# Nanobody design against a fibronectin type-III domain

A glutamate flanked by tyrosines marked the binding site on this fibronectin type-III domain-containing protein from Caldanaerobacter subterraneus subsp. tengcongensis. The binder was a nanobody, numbered sequentially along its chain. All structures and binding effects here were computed, and none was measured.

Target sequence: MTVPDEPVGFWVESIPGNDHTLLLTWSETKGAKYYEIYLVSDSTYKFIASTDKLEYYVTNLSPNTKYTFALIAVNELGPSNFVTASSTTDRGGHHHHHH

Starting nanobody: QVQLVETGGGLVQAGGSLRLSCAASGNVDNINPMGWYRQAPGKQRELVAAIYLGGTPIYADSVQGRFTISRDNAKNAVYLQMNSLTPEDTAVYFCNARQLLGGGPPSFDIYWGQGTQVTVSS

Structure prediction before any mutation:
């Protein structure tokens, strides 16, 4: 048994009409028991949440602002490497997809 | 460096309770989560419980409902209340802390306590 693989399919999407929330989605990761989400700012990582789901809504964000998130998968042996994704919060109706 | 000091292990009869304590000292910036792992003889070390700075706990399925983890962020201490103990809970219990390192590619340092023996007699 090893630590989980790096998560794949990690996307951050804006929500039409909601300028303070971003939706994070990803694929089920081999070896993962749950996931941890971090906000990335100037090479620092701030813990947001842990979840056993494949999606998460990050709220209380500023409008029209780019945010970068990091995701890891975790199991009994420890964490995977980080993966990152970014998007910009809406001003009232646009979706962003990022890589 | 981070040092972890554990207390509270011992011998208890099945159905009994124990409370484990662990305090972190040294450079305690960005420690998240803190928790407990255990290792029985001949077995791989496994997560028992962990708790994040925001207070969210995670439990192994085998201890859910019987164990309660809590955290005092001001003291950088973590506690594990173990109720309804069975012989299957017999193991060395290790305090664990993970520290996120900044200033470059992200990585973690992982710290372990010395371990405390918990023995549950039938």
């Amino acid at each position: 048994m090893t630590v989980p693989d790096e998560p794949v399919g990690f996307w951050v999407e804006s929500i039409p009409g909601n300028d303070h929330t971003l939706l994070l989605t990803w694929s089920e990761t081999k070896g993962a028991k749950y996931y941890e989400i971090y906000l990335v700012s100037d090479s620092t990582y701030k813990f947001i949440a842990s979840t056993d789901k494949l999606e998460y809504y990050v709220t209380n964000l500023s409008p029209n602002t780019k945010y970068t998130f990091a995701l890891i998968a975790v199991n009994e042996l420890g964490p995977s490497n980080f993966v990152t994704a970014s998007s910009t919060t809406d001003r009232g109706g646009h979706h962003h997809h990022h890589h | 460096q981070v040092q972890l000091v554990e207390t509270g292990g011992g011998l208890v009869q099945a159905g009994g309770s124990l409370r484990l304590s662990c305090a972190a000292s040294g450079n305690v910036d960005n420690i998240n989560p803190m928790g407990w792992y255990r290792q029985a003889p001949g077995k791989q070390r496994e997560l028992v419980a962990a708790i994040y700075l925001g207070g969210t706990p995670i439990y192994a399925d085998s201890v859910q409902g019987r164990f309660t983890i809590s955290r005092d962020n001001a003291k950088n201490a973590v506690y594990l209340q173990m109720n309804s103990l069975t012989p299957e809970d017999t193991a060395v219990y290790f305090c664990n802390a993970r520290q996120l390192l900044g200033g470059g590619p992200p990585s973690f340092d992982i710290y372990w306590g010395q371990g405390t023996q918990v023995t549950v007699s039938s």

In the starting model, the target's Glu36 formed a salt bridge with binder Arg98 and a hydrogen bond with binder Tyr52. CDR3 residues Leu100, Pro106 and Phe108 covered a patch made of target Tyr38, Tyr45, Ile72, Pro79 and Phe82. Each variant was built from and compared with the best design so far, called the reference. All changes were in the binder.

1. The D29S+P33T+R98K variant was predicted to lose affinity. It gave no reliable pose. In CDR1, Asp29 had made no steady contact and Pro33 only grazed target Glu36, whereas Arg98 in CDR3 had paired with Glu36 and contacted target Tyr38 and Pro79. Lysine keeps the charge but may have lacked the reach and hydrogen bonding of arginine, although the CDR1 changes could also have mattered.

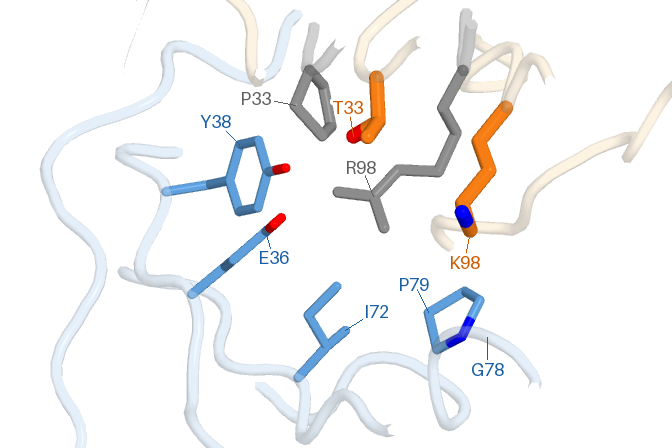
R98K and P33T near target Glu36, Tyr38 and Pro79, with old side chains gray, new ones orange and target residues blue. The close-ups each come from a single predicted structure, whose polar contacts are dashed; the text counts only contacts that most of the models share.

2. R98Y+P106R+S107L destabilized the modelled complex. No dependable pose emerged for these CDR3 changes. Tyrosine could not preserve the salt bridge to target Glu36, and arginine put a charge where Pro106 had rested on target Tyr45 and Phe82. Either might explain the loss, while Ser107 had had no stable contact to give up.

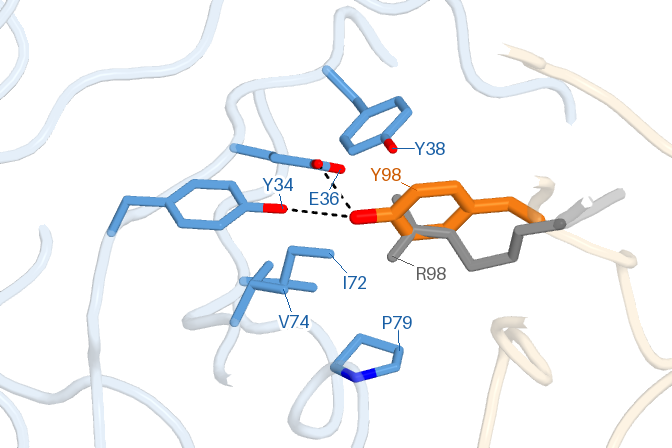
R98Y beside target Glu36, Tyr38 and Pro79.

3. The L53S+I58N+L100F variant was predicted to be a much stronger binder and became the reference. In CDR3, Phe100 kept the leucine's contacts with target Tyr38, Tyr45 and Phe82 and also reached Ile72, suggesting that the ring filled the patch better. In CDR2, Asn58 still lay against target Tyr34 and added a hydrogen bond to it, while position 53 stayed clear of the target. Binder Tyr37, Thr56 and Ile110 gained packing, and Tyr52 and Pro106 lost some. The credit could not be divided from this variant alone.

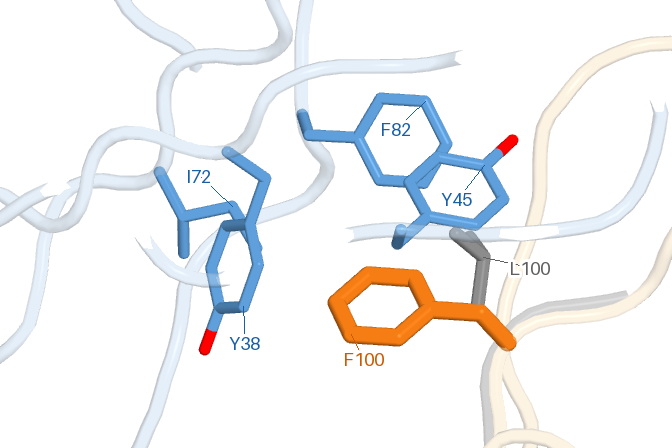
L100F among target Tyr38, Tyr45, Ile72 and Phe82.

4. P106R+S107G+F108V sharply reduced predicted binding. The model could not place this variant with confidence. In CDR3, Phe108 had covered target Ile72, Pro79 and Phe82, with Pro106 also against Phe82 and Ser107 just brushing it. Valine was probably too small to replace the ring, and the neighbouring changes may have disturbed the loop.

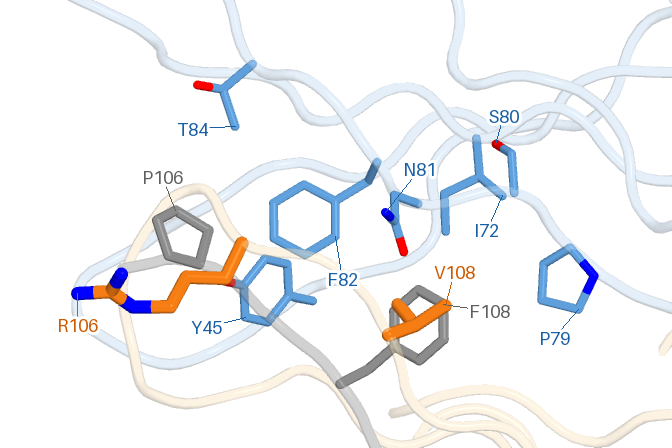
F108V and P106R near target Ile72, Pro79 and Phe82.

5. L101F+P106R+F108T rendered the binder far less potent in the prediction. Its pose was uncertain. Leu101 had only skimmed target Tyr45, so more of the existing interface was at stake at 106 and 108. Putting a charged and a small polar residue there plausibly spoiled the packing around target Phe82.

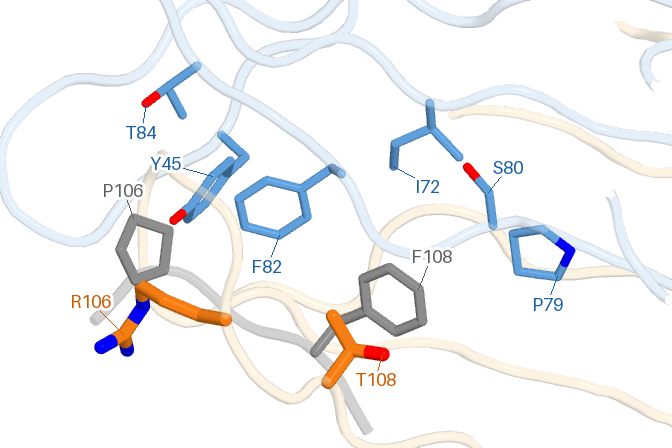
F108T and P106R near target Ile72, Pro79 and Phe82.

6. The P57A+P106G+S107T variant gained predicted affinity and was carried forward. Gly106 gave up the proline's packing on target Phe82 and only brushed it and Asn81. Thr107 touched Phe82 as lightly as serine had, and position 57 in CDR2 remained out of steady contact. Binder Asn58 gained a hydrogen bond to target Ser50. Removing two prolines may have let the loops settle, but the contacts did not clearly explain the gain.

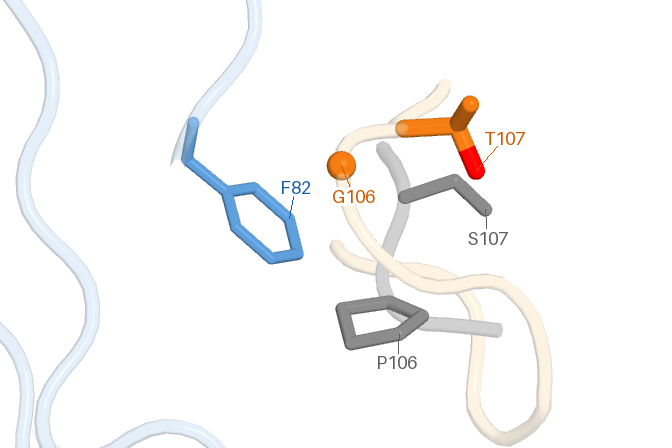
P106G and S107T next to target Phe82.

7. N58I+F100L+G106P strongly destabilized the computed complex. These returns to starting residues shifted the pose. Ile58 still lay on target Tyr34 but could not hydrogen-bond to Ser50, and Leu100 fell short of target Ile72. Pro106 regained packing on target Tyr45 and Phe82 and binder Tyr52 added contacts, which apparently did not compensate. Binder Asn30, Asn32 and Tyr37 also lost contacts.

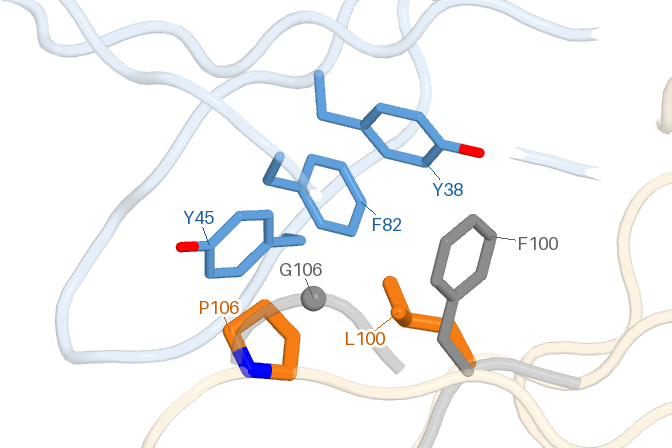
F100L and G106P against target Tyr38, Tyr45 and Phe82.

8. The F100L variant was modelled as a weaker binder than the reference. Leucine held on to target Tyr38 and Tyr45 but lost Ile72 and Phe82. Binder Asn32 and Arg98 lost contacts with Tyr38, and a main-chain hydrogen bond from binder Gly102 to target Ser43 replaced the one from Asn30. This single change isolated the benefit of Phe100, whose larger ring probably spanned the patch better.

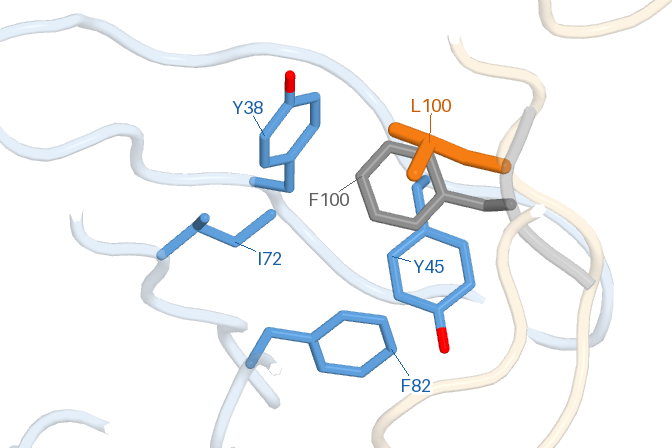
F100L among target Tyr38, Tyr45, Ile72 and Phe82.

9. N30T+T56L+F108Y greatly reduced predicted binding. No trustworthy pose was found. Asn30 in CDR1 had hydrogen-bonded to the backbone of target Ser43, and Thr56 in CDR2 had rested on target Phe47. Tyr108 kept a ring but brought a hydroxyl to the nonpolar surface of target Ile72, Pro79 and Phe82. Any of these could have been responsible.

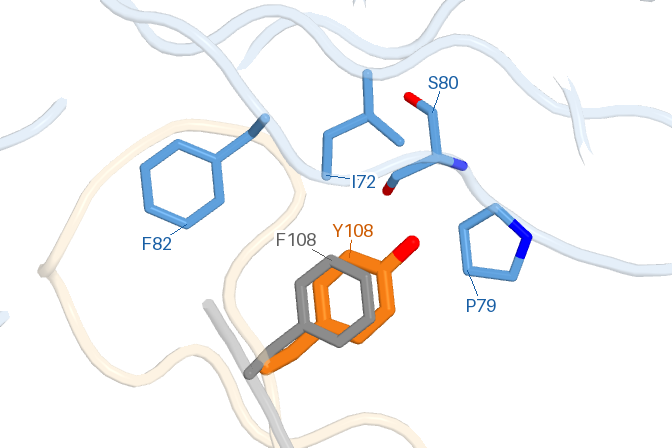
F108Y near target Ile72, Pro79 and Phe82.

10. Y52N made the binder much less potent in the model. This CDR2 change alone left the pose unresolved. Tyr52 had hydrogen-bonded to target Glu36 while packing against both Glu36 and Phe47. Asparagine can also donate a hydrogen bond, but was presumably too short and too polar to do both jobs.

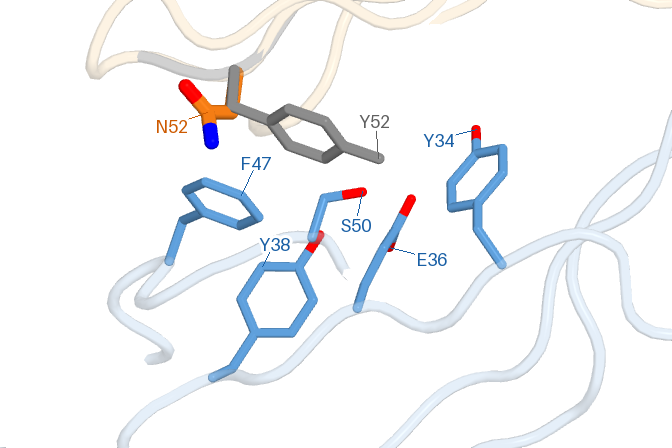
Y52N near target Tyr34, Glu36 and Phe47.

11. The P33V+F100L+G106P variant lost much of its predicted affinity. It had no convincing pose. Pro33 had lightly touched target Glu36 and Tyr38, and Gly106 had been just as marginal at Asn81 and Phe82. F100L had already been unfavorable alone, and moving proline out of CDR1 and into CDR3 may have added backbone strain.

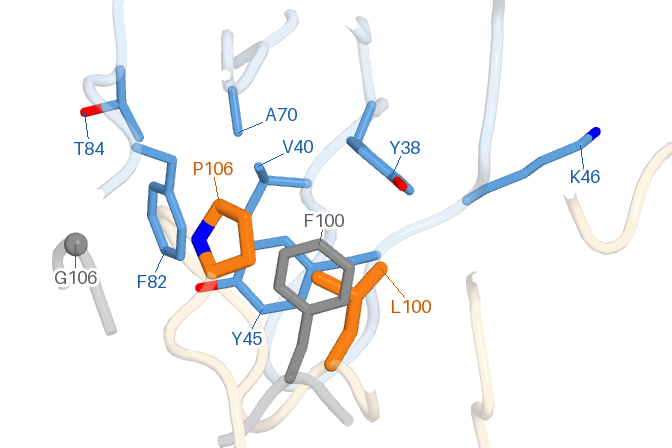
F100L and G106P near target Tyr38, Tyr45 and Phe82.

12. N32M destabilized the predicted complex. In CDR1, Asn32 had packed against target Tyr38 and hydrogen-bonded to it through the binder's backbone. Methionine kept the packing and reached target Phe47, but lost that bond. Binder Arg98 also lost its hydrogen bond to Tyr38, and Ile110 came away from target Pro79. The added nonpolar contact seemed not to repay these losses.

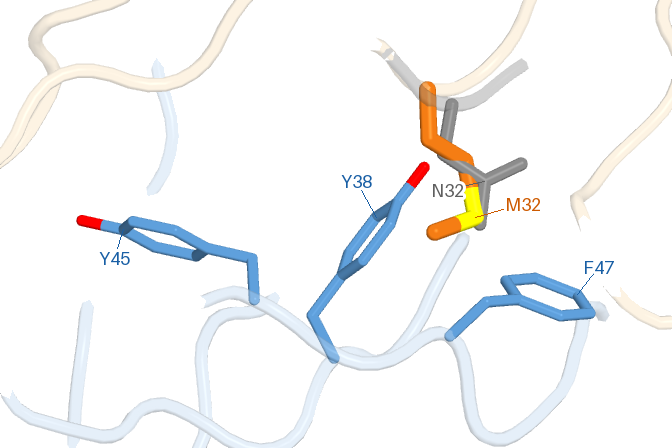
N32M beside target Tyr38, Tyr45 and Phe47.

13. The I110Q variant was computed to be the stronger binder and became the reference. In CDR3, Ile110 had packed against target Pro79, which glutamine barely reached. The hydrogen bond from binder Asn30 to target Ser43 also went, as did packing of binder Leu47 on target Glu76 and of Phe108 on target Phe82. These losses did not account for the improvement, though a polar residue may have suited the interface edge.

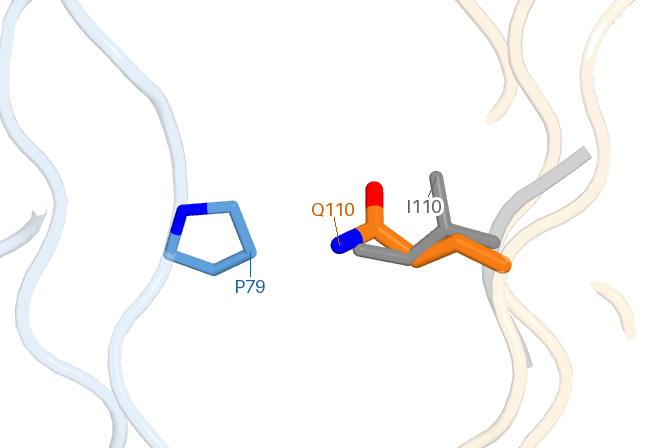
I110Q next to target Pro79.

14. N32Q+N58D+F100L cut predicted binding severely. The pose could not be established. Asn32 by then only grazed target Tyr38 and Phe47. Asp58 put a negative charge where asparagine had lain on target Tyr34 and hydrogen-bonded to Ser50, which may have compounded the loss of the Phe100 ring.

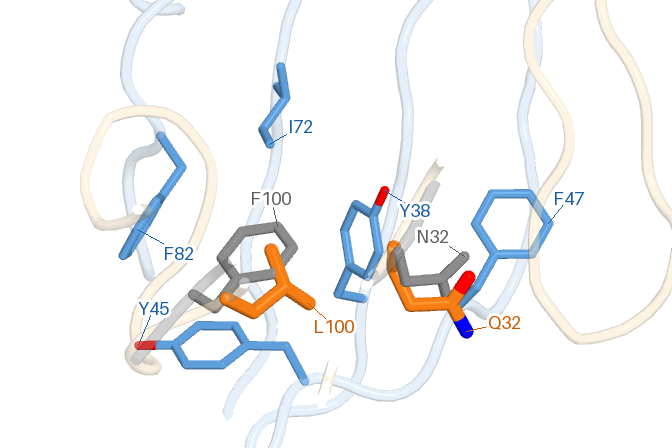
F100L and N32Q near target Tyr38, Tyr45, Phe47 and Phe82.

15. N32S+F100H+F108L left the binder far less potent by prediction. No firm pose resulted. Beyond altering the light contact at Asn32, the variant replaced both CDR3 phenylalanines. Histidine was smaller and more polar than the ring between target Tyr38, Tyr45, Ile72 and Phe82, and leucine offered no flat face to target Pro79. Together they probably weakened the nonpolar core.

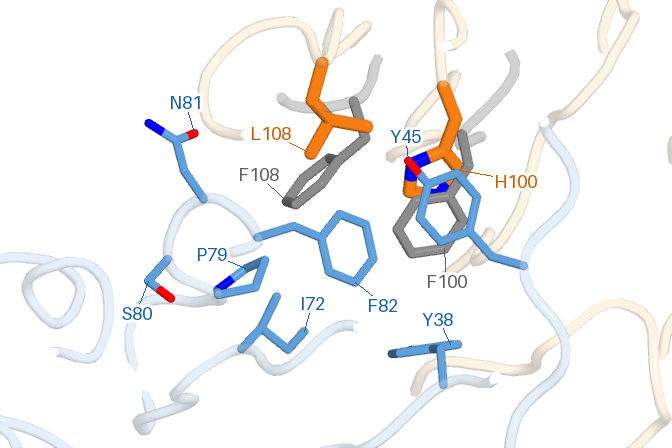
F100H and F108L near target Tyr45, Ile72, Pro79 and Phe82.

16. The R98Y+F100P+G106R variant suffered a large predicted loss of affinity. It could not be placed reliably. The changes removed the charge that paired with target Glu36 and the ring at 100. They also added bulk at Gly106, which in this reference made a main-chain hydrogen bond with target Phe82. Each was a plausible cause.

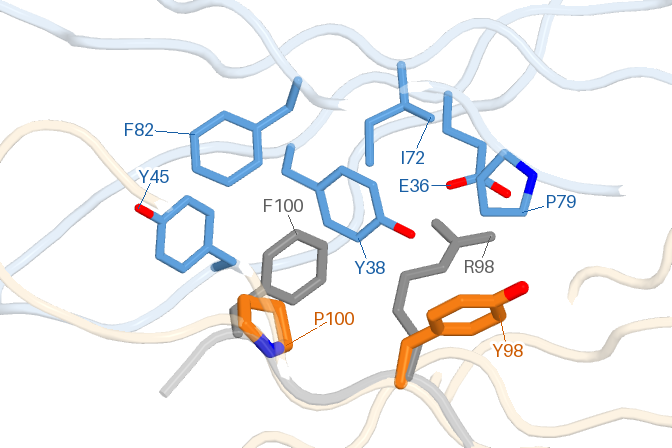
F100P and R98Y near target Glu36, Tyr38, Tyr45 and Phe82.

The best design overall was variant 13, carrying L53S+P57A+I58N+L100F+P106G+S107T+I110Q. It was predicted to bind far better than the start, with a confidently modelled interface.

Final nanobody: QVQLVETGGGLVQAGGSLRLSCAASGNVDNINPMGWYRQAPGKQRELVAAIYSGGTANYADSVQGRFTISRDNAKNAVYLQMNSLTPEDTAVYFCNARQFLGGGPGTFDQYWGQGTQVTVSS

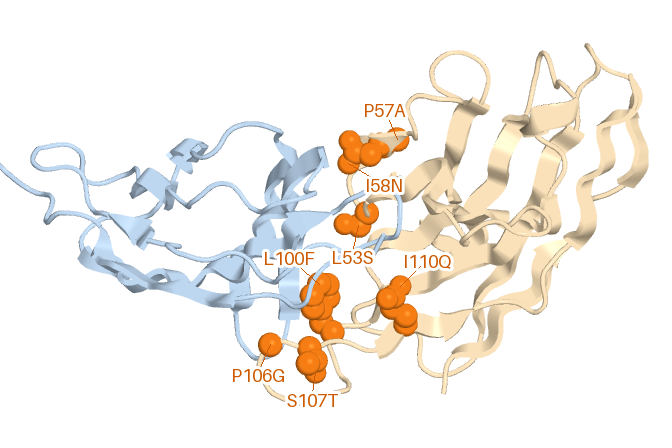
The final complex, with the target pale blue, the binder pale orange and side chains that differ from the start as orange spheres.

The predictions favored a binder that paired with target Glu36 and covered the nonpolar surface beside it. Single changes gave the clearest support to tyrosine at binder position 52, against target Glu36 and Phe47, and phenylalanine at 100, across target Tyr38, Tyr45, Ile72 and Phe82. Arg98, for the salt bridge, and Phe108, over target Ile72 and Pro79, also appeared important, but were only ever replaced in combination.

Around this core, the models favored a neutral hydrogen-bonding residue at 58, by target Tyr34 and Ser50, glycine at 106, against target Phe82, and glutamine over isoleucine at 110. Only the last was tested alone. The framework also contributed, with binder Tyr37, Gln44 and Leu47 meeting the target loop from Glu76 to Gly78, and binder Asp61 pairing with target Lys33. The predictions argued against smaller side chains at 52 and 100, methionine at 32 and, less certainly, arginine at 106 or any replacement of Arg98 or Phe108.